# Minibinder mutations against a Bacillota phosphopantetheine attachment site

The binder covered a largely helical surface of its target, a phosphopantetheine attachment site domain from Bacillota. Exposed isoleucine, phenylalanine and methionine side chains lay there among serines and acidic residues. All structures and effects on binding described here were predicted by computation, and none was measured in a laboratory.

Target sequence: MEELLEILNEIDDSIDYENETALIDDQLLDSFAIITLVSELEDAFDISIEASEMMPVNFNSAKAIWAMVQRLQED

Starting binder, 86 residues: SWRRFILKFVAEAAVLIILELVKAVKEGASDKYKKRLEKLAKIAIRLTKQVSPEVADVLQKLLDGAYENPDEVERKAKDLLKKVRQ

Here is the predicted structure of the unmutated complex.
């Protein structure tokens, strides 16, 4: 989880990721930022994020992103 | 739906990244920066392909042409961006 927060802060350090629940829905991260995030997550956690994972519910909060990462690491 | 998210959000990202790559090519930006943009574009195209192979094929052809035909790719990418945003 700490590594995830480091990645998120590298992308945008102005967002309170521990409390934000609408990163996608409130457009706090744009499409370019989300692709950058996917790239960083795949590299850092050695996972493959497929199109079926590209849902706002998986990206709207740091907790949701972390749960997705952990699930994909078990694959 | 995740398909709508992909077509409107990730395909848009691919087009924007390709436009930034074309700008970097024209301006003679570093190879490291251009390679990063290529990597990001390939990820966006991979995700798009899982929803629309036809759109992904168009994006891949734009990426392939960015170094040799930057002005043509820029024109086509801007047209595609308008369509994605409709």
């Amino acid at each position: 989880m700490e590594e995830l927060l480091e990645i998120l802060n590298e992308i945008d350090d102005s967002i309170d990721y521990e409390n934000e629940t609408a990163l996608i829905d409130d457009q706090l991260l744009d499409s370019f930022a989300i692709i950058t995030l996917v790239s960083e997550l795949e590299d850092a956690f050695d996972i493959s994020i497929e199109a079926s994972e590209m849902m706002p519910v998986n990206f709207n909060s740091a907790k949701a992103i972390w749960a997705m990462v952990q699930r994909l690491q078990e694959d | 739906s995740w398909r709508r998210f992909i077509l409107k959000f990730v395909a848009e990202a691919a087009v924007l990244i390709i436009l930034e790559l074309v700008k970097a090519v024209k301006e003679g930006a570093s190879d490291k920066y251009k390679k990063r943009l290529e990597k990001l574009a390939k990820i966006a195209i991979r995700l798009t392909k899982q929803v629309s192979p036809e759109v992904a094929d168009v994006l891949q052809k734009l990426l392939d042409g960015a170094y040799e035909n930057p002005d043509e790719v820029e024109r086509k990418a801007k047209d595609l961006l308008k369509k994605v945003r409709q």

The binder's first helix ran from the target's Met55 and Pro56 to its Ser31 and Phe32. The second crossed the target's Ile35, reached its Glu50 and Ala51, and formed salt bridges with its Glu42 and Asp43. Every trial mutated the parent, meaning the best binder up to that point, and was compared with it.

## Trial 1: leucine 40 to glutamine, valine 51 to tryptophan

Changing leucine 40 to glutamine and valine 51 to tryptophan was predicted to impair binding severely. Leu40 had rested against the target's Phe32 and Ile35, whereas Gln40 hydrogen-bonded to its Thr36. Val51 had only grazed the target's Ala51, and Trp51 found no lasting partner. The binder's Ile6 also lost that alanine. Trading a hydrophobic contact for a polar one may have been costly, although the two mutations were not separated.

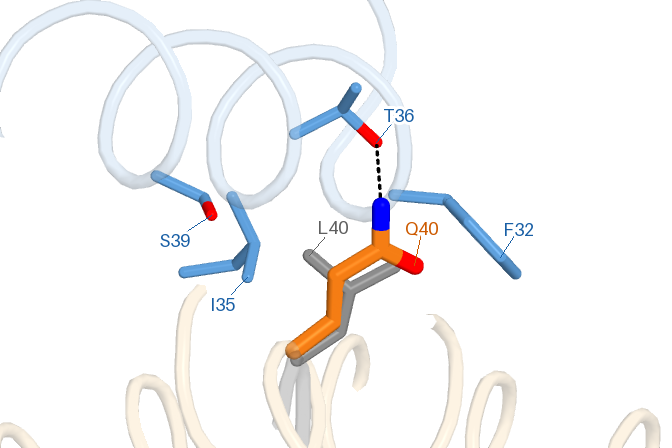
Leucine 40 to glutamine, with the old side chain gray, the new one orange, and the target's Phe32, Ile35, Thr36 and Ser39 blue. These views use one predicted model apiece and draw its polar contacts as dashes; the discussion ignores those that don't recur across predictions.

## Trial 2: isoleucine 6 to arginine

The calculation favored isoleucine 6 to arginine, and this variant became the parent. Ile6, in the first helix, had touched the target's Ala51 and Met54, while Arg6 kept Met54. Nearby, the binder's Phe9 and Val10 gained contact with that methionine, and its Trp2 reached the target's Pro56. The benefit may therefore have come from how the neighbors settled, since the arginine formed no salt bridge with the target.

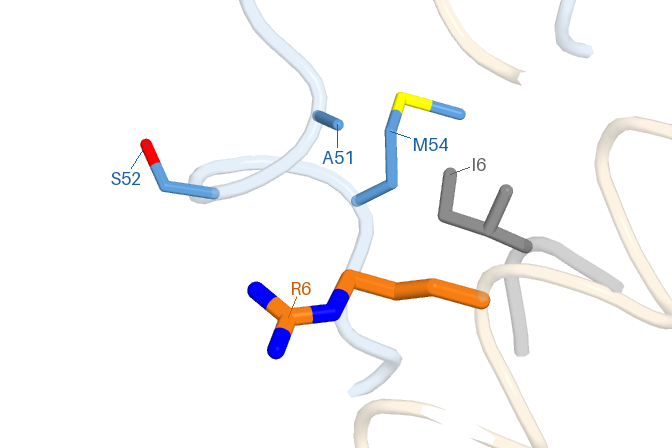
Isoleucine 6 to arginine, beside the target's Ala51, Ser52 and Met54.

## Trial 3: phenylalanine 5 to tyrosine, glutamate 12 to aspartate

Together, phenylalanine 5 to tyrosine and glutamate 12 to aspartate were predicted to improve binding. Tyr5 lay against the target's Pro56 as Phe5 had, a common pairing of aromatic ring and proline. Asp12 preserved the hydrogen bond to the target's Ser31 and also fitted closely against it, suggesting that the shorter acid suited the spacing. Either mutation could have supplied the gain, and both joined Arg6 in the parent.

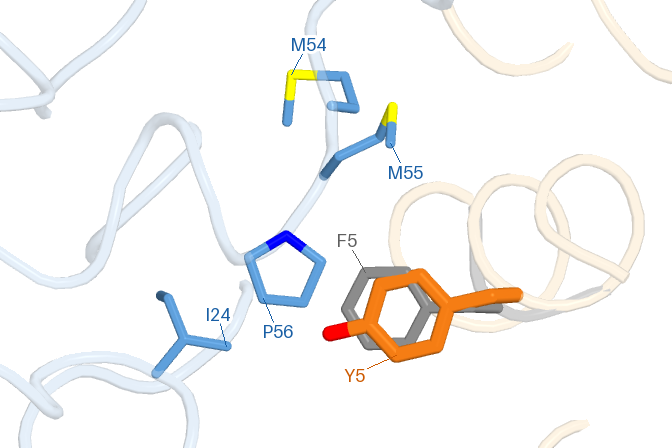
Phenylalanine 5 to tyrosine, with the target's Ile24, Met54, Met55 and Pro56.

## Trial 4: tyrosine 5 to phenylalanine, arginine 46 to methionine

Returning tyrosine 5 to phenylalanine while changing arginine 46 to methionine was computed to be highly unfavorable. Arg46 had made a salt bridge to the target's Glu42 and a hydrogen bond to its Ile49 backbone. Methionine could replace neither and instead lay against the target's Glu50, Ala51 and Met54. The binder shifted, and its ring at position 5 moved from the target's Pro56 to Gln27. The binder's Lys39 took up the salt bridge, but its Trp2, Arg6 and Phe9 each lost a contact. The arginine may have helped hold the helices in register.

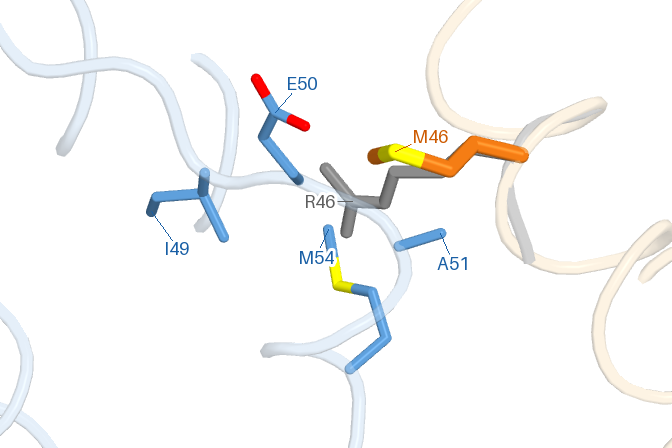
Arginine 46 to methionine, with the old binder overlaid on the new pose near the target's Ile49, Glu50, Ala51 and Met54.

## Trial 5: valine 10 to tyrosine

Valine 10 to tyrosine was predicted to be very damaging. Val10 had touched the target's Met54, and Tyr10 reached its Ala51 as well. However, the binder's Arg6 and Phe9 both lost that methionine, and its Glu20 lost the target's Phe32. The large ring probably crowded a site that several side chains had shared.

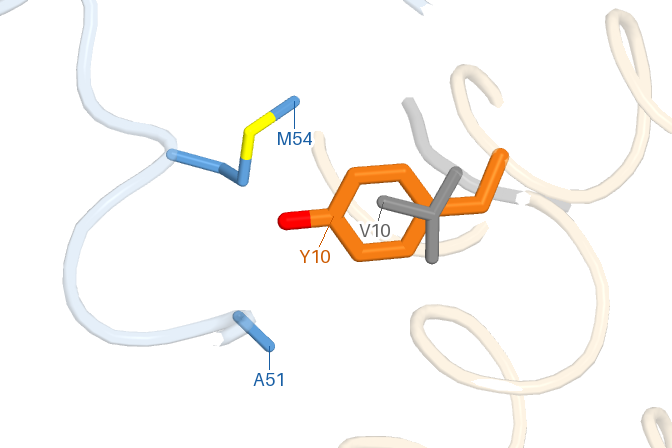
Valine 10 to tyrosine, next to the target's Ala51 and Met54.

## Trial 6: leucine 16 to phenylalanine, leucine 40 to phenylalanine, alanine 44 to aspartate

The combination of leucine 16 to phenylalanine, leucine 40 to phenylalanine and alanine 44 to aspartate was strongly disfavored by the calculation. Position 16 lost the target's Phe32, and position 40 left the target's Ile35 for its Phe32, Thr36 and Ser39. Asp44 stayed against the target's Ile35, while the binder's Ile43 lost it. Placing a charge against this nonpolar side chain was a plausible cost, as was the bulk of the new rings.

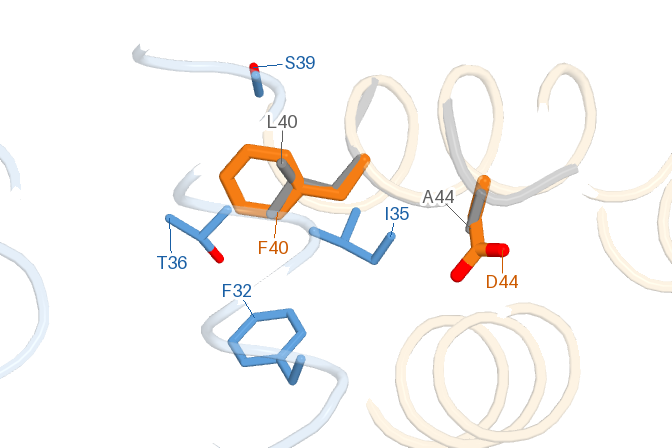
Leucine 40 to phenylalanine and alanine 44 to aspartate, with the target's Phe32, Ile35, Thr36 and Ser39.

## Trial 7: alanine 13 to glutamine, leucine 40 to arginine, alanine 44 to isoleucine

Mutating alanine 13 to glutamine, leucine 40 to arginine and alanine 44 to isoleucine was predicted to impair binding greatly. All three original residues had met the target's Ile35, and Ala13 had also made a backbone hydrogen bond with the target's Ser31. The variant could not be placed reliably, so its contacts were unknown. Three larger side chains, one of them charged, may have prevented the helices from approaching closely.

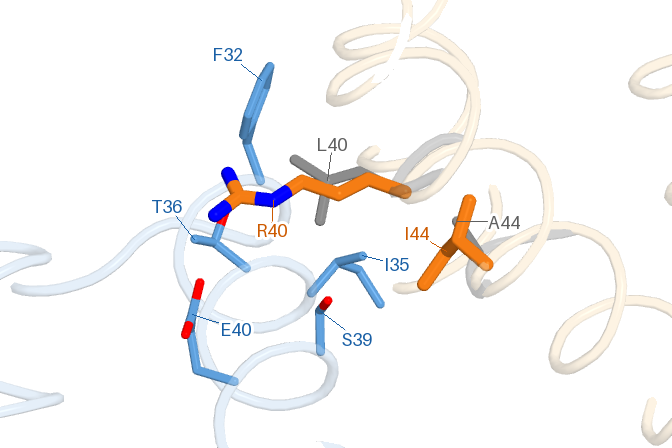
Leucine 40 to arginine and alanine 44 to isoleucine, with the variant superimposed on the parent's pose by the target's Phe32, Ile35, Thr36, Ser39 and Glu40.

## Trial 8: phenylalanine 9 to tyrosine, leucine 16 to lysine, glutamine 50 to phenylalanine

Phenylalanine 9 to tyrosine, leucine 16 to lysine and glutamine 50 to phenylalanine were jointly computed to be very unfavorable. Phe9 had sat among the target's Ser31, Ile34 and Met54, but Tyr9 only brushed the serine. Lys16 retained the leucine's contact with the target's Phe32. Gln50 had hydrogen-bonded to the target's Glu50 and Ala51 backbone, whereas Phe50 made only faint contacts. The binder moved, and its Tyr5, Arg6 and Val10 lost contacts too. Both the added hydroxyl and the missing hydrogen bonds could have contributed.

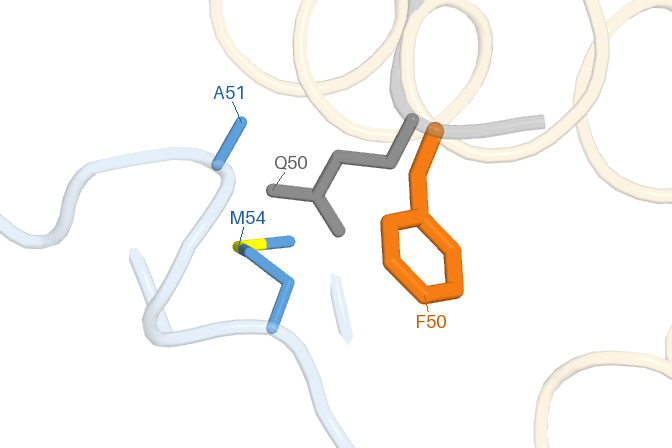
Glutamine 50 to phenylalanine, with the old binder overlaid on the new pose near the target's Ala51 and Met54.

## Trial 9: tryptophan 2 to glutamate

Tryptophan 2 to glutamate was predicted to be tolerated, with little change, and the parent was retained. Trp2 had covered the target's Met55 and Pro56. Glu2 kept only the methionine, which the binder's Tyr5 now also touched, perhaps making up for the missing ring.

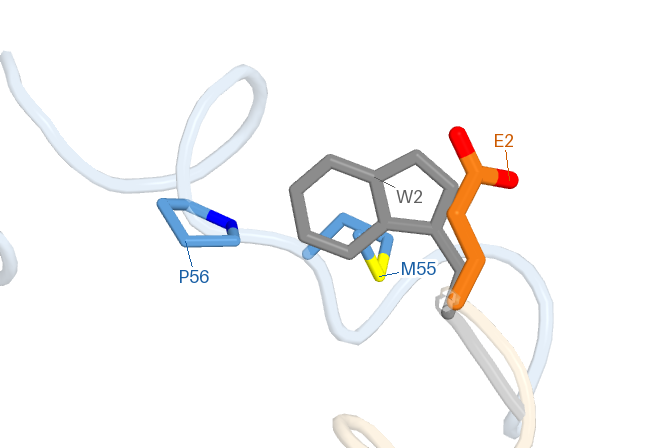
Tryptophan 2 to glutamate, beside the target's Met55 and Pro56.

## Trial 10: aspartate 79 to lysine

Changing aspartate 79 to lysine was computed to be about neutral, so the parent again stayed. This position lay in the fourth helix, where neither side chain made a lasting contact with the target. That probably explained why a charge reversal mattered so little.

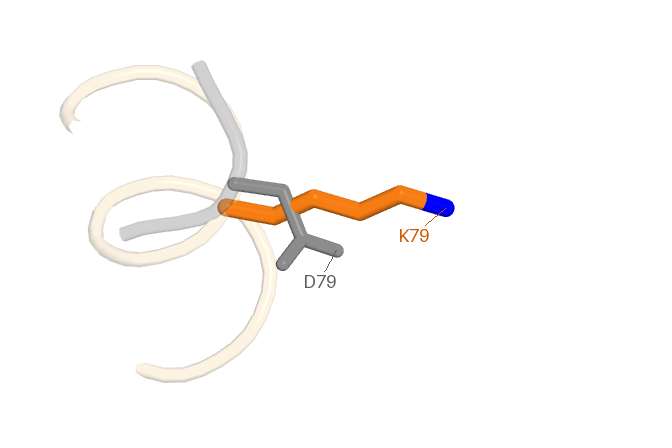
Aspartate 79 to lysine, with no target residue near enough to be shown.

## Trial 11: arginine 46 to glutamate, glutamine 50 to methionine

Arginine 46 to glutamate, paired with glutamine 50 to methionine, was predicted to be severely damaging. Glu46 lost the arginine's links to the target's Glu42 and Ile49 and may have been repelled by the acidic surface. Met50 still touched the target's Ala51 but lacked both of the glutamine's hydrogen bonds. This end of the second helix appeared to depend on polar pairing.

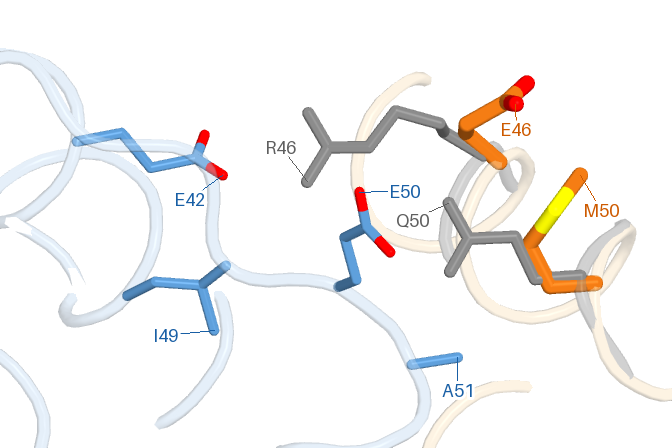
Glutamine 50 to methionine and arginine 46 to glutamate, with the target's Glu42, Ile49, Glu50 and Ala51.

## Trial 12: tyrosine 5 to lysine, lysine 39 to methionine

With tyrosine 5 to lysine and lysine 39 to methionine, the variant was heavily disfavored by the calculation. Lys5 gave up the ring's contact with the target's Pro56. Lys39 had formed a salt bridge with the target's Asp43, while Met39 merely skimmed its Ser39. Each helix lost an interaction, and their shares of the penalty could not be told apart.

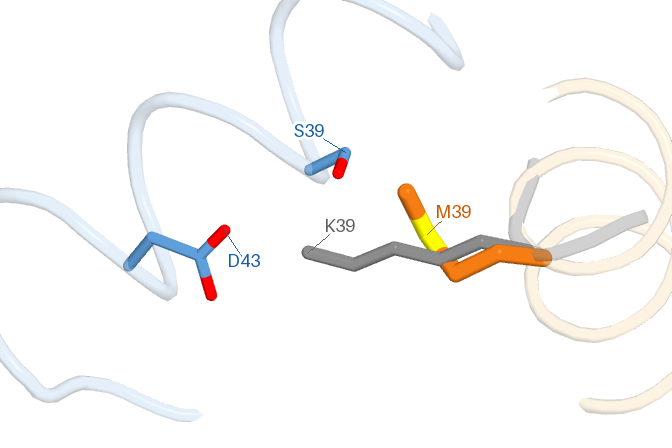
Lysine 39 to methionine, near the target's Ser39 and Asp43.

## Trial 13: leucine 47 to valine

Leucine 47 to valine was predicted to impair binding sharply. Leu47, in the second helix, had spanned the target's Glu50, Ala51 and Met54, but Val47 reached only the alanine. Since both side chains were hydrophobic, the likely problem was valine's shorter reach, possibly compounded by its weaker preference for helices.

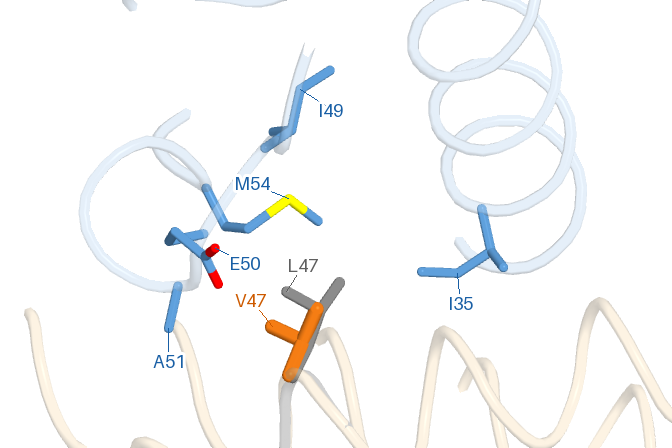
Leucine 47 to valine, among the target's Ile35, Ile49, Glu50, Ala51 and Met54.

## Trial 14: arginine 6 to lysine, isoleucine 17 to valine

Combining arginine 6 to lysine with isoleucine 17 to valine was computed to be unfavorable. In this parent Arg6 touched the target's Ser52 and Met54, while Lys6 met its Met54 and Met55. Ile17 had bridged the target's Phe32 and Ile35, and Val17, one carbon smaller, kept only the phenylalanine. That thinner hydrophobic cover may have mattered, though the lysine could also have contributed.

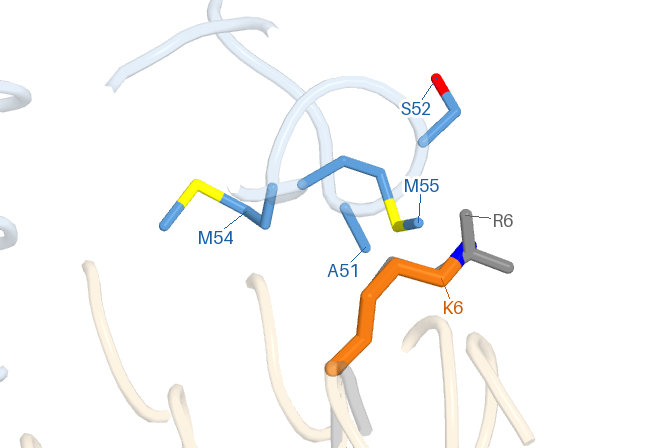
Arginine 6 to lysine, with the target's Ala51, Ser52, Met54 and Met55.

## Trial 15: tryptophan 2 to methionine, arginine 6 to asparagine, isoleucine 43 to proline

Tryptophan 2 to methionine, arginine 6 to asparagine and isoleucine 43 to proline were together predicted to be highly damaging. Met2 kept the target's Met55 but lost its Pro56, and Asn6 traded the arginine's contacts for a hydrogen bond to the target's Ala51 backbone. Pro43 lost the isoleucine's hold on the target's Ile35 and Ser39. The binder's Leu40 gained the target's Phe32, but binder residues Leu16, Ile17 and Glu20 lost contacts in that area. Proline, lacking a backbone amide hydrogen, may have distorted the second helix.

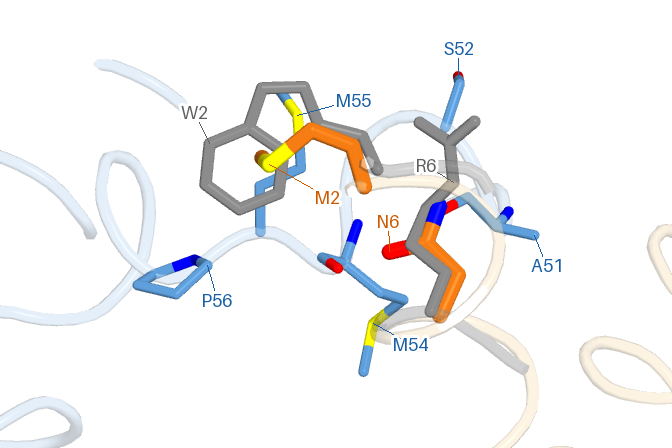
Arginine 6 to asparagine and tryptophan 2 to methionine, beside the target's Ala51, Ser52, Met54, Met55 and Pro56.

## Trial 16: tryptophan 2 to glutamate, arginine 6 to isoleucine, aspartate 79 to lysine

Changing tryptophan 2 to glutamate, arginine 6 to isoleucine and aspartate 79 to lysine was predicted to be advantageous, and all three were kept. Ile6 gave up the target's Ser52 and covered its Ala51, Met54 and Met55, a nonpolar group well matched to isoleucine. The binder's Glu2 and Tyr5 also met the target's Met55, while Lys79 stayed off the interface. The mutations at 2 and 79 had each been neutral alone, which pointed toward Ile6. Yet arginine had been favored there in trial 2, so the preference probably depended on the surrounding residues.

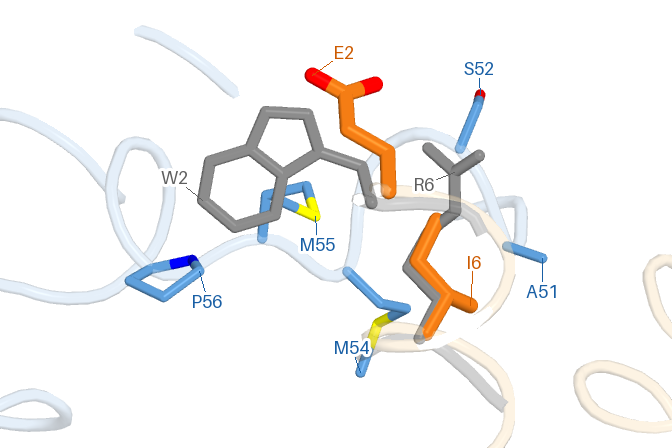
Arginine 6 to isoleucine and tryptophan 2 to glutamate, with the target's Ala51, Ser52, Met54, Met55 and Pro56.

## The resulting design

The trial 16 variant was the best overall, strongly favored over the start by the calculation and modelled with a confident interface. It differed from the starting binder at Glu2, Tyr5, Asp12 and Lys79.

Final sequence: SERRYILKFVADAAVLIILELVKAVKEGASDKYKKRLEKLAKIAIRLTKQVSPEVADVLQKLLDGAYENPDEVERKAKKLLKKVRQ

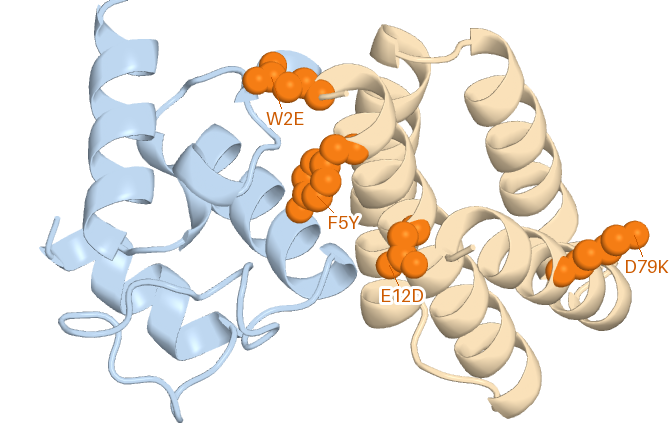
The final complex, with the target pale blue, the binder pale orange, and side chains that differ from the start as orange spheres.

## What this target wants from a binder

The predictions favored closely fitted hydrophobic cover over two target patches. The binder's Ala13, Leu16, Ile17, Leu40, Ile43 and Ala44 surrounded the target's Phe32 and Ile35. The binder's Ile6, Phe9, Val10 and Leu47 gathered around the target's Met54. Single mutations gave the clearest guidance on size, supporting a compact residue at position 10 and leucine's reach at 47. Position 6 depended on context, while 2 and 79 tolerated the charge changes tried.

Around those patches, the favored designs had an aromatic ring at 5 against the target's Pro56 and a short acid at 12 for its Ser31. They kept positive residues at 39 and 46 for the target's Asp43 and Glu42, and an amide at 50 for its Glu50 and Ala51 backbone. Evidence from combined mutations argued against removing these interactions, adding bulk or charge beside the target's Ile35, or putting proline into the binder's second helix.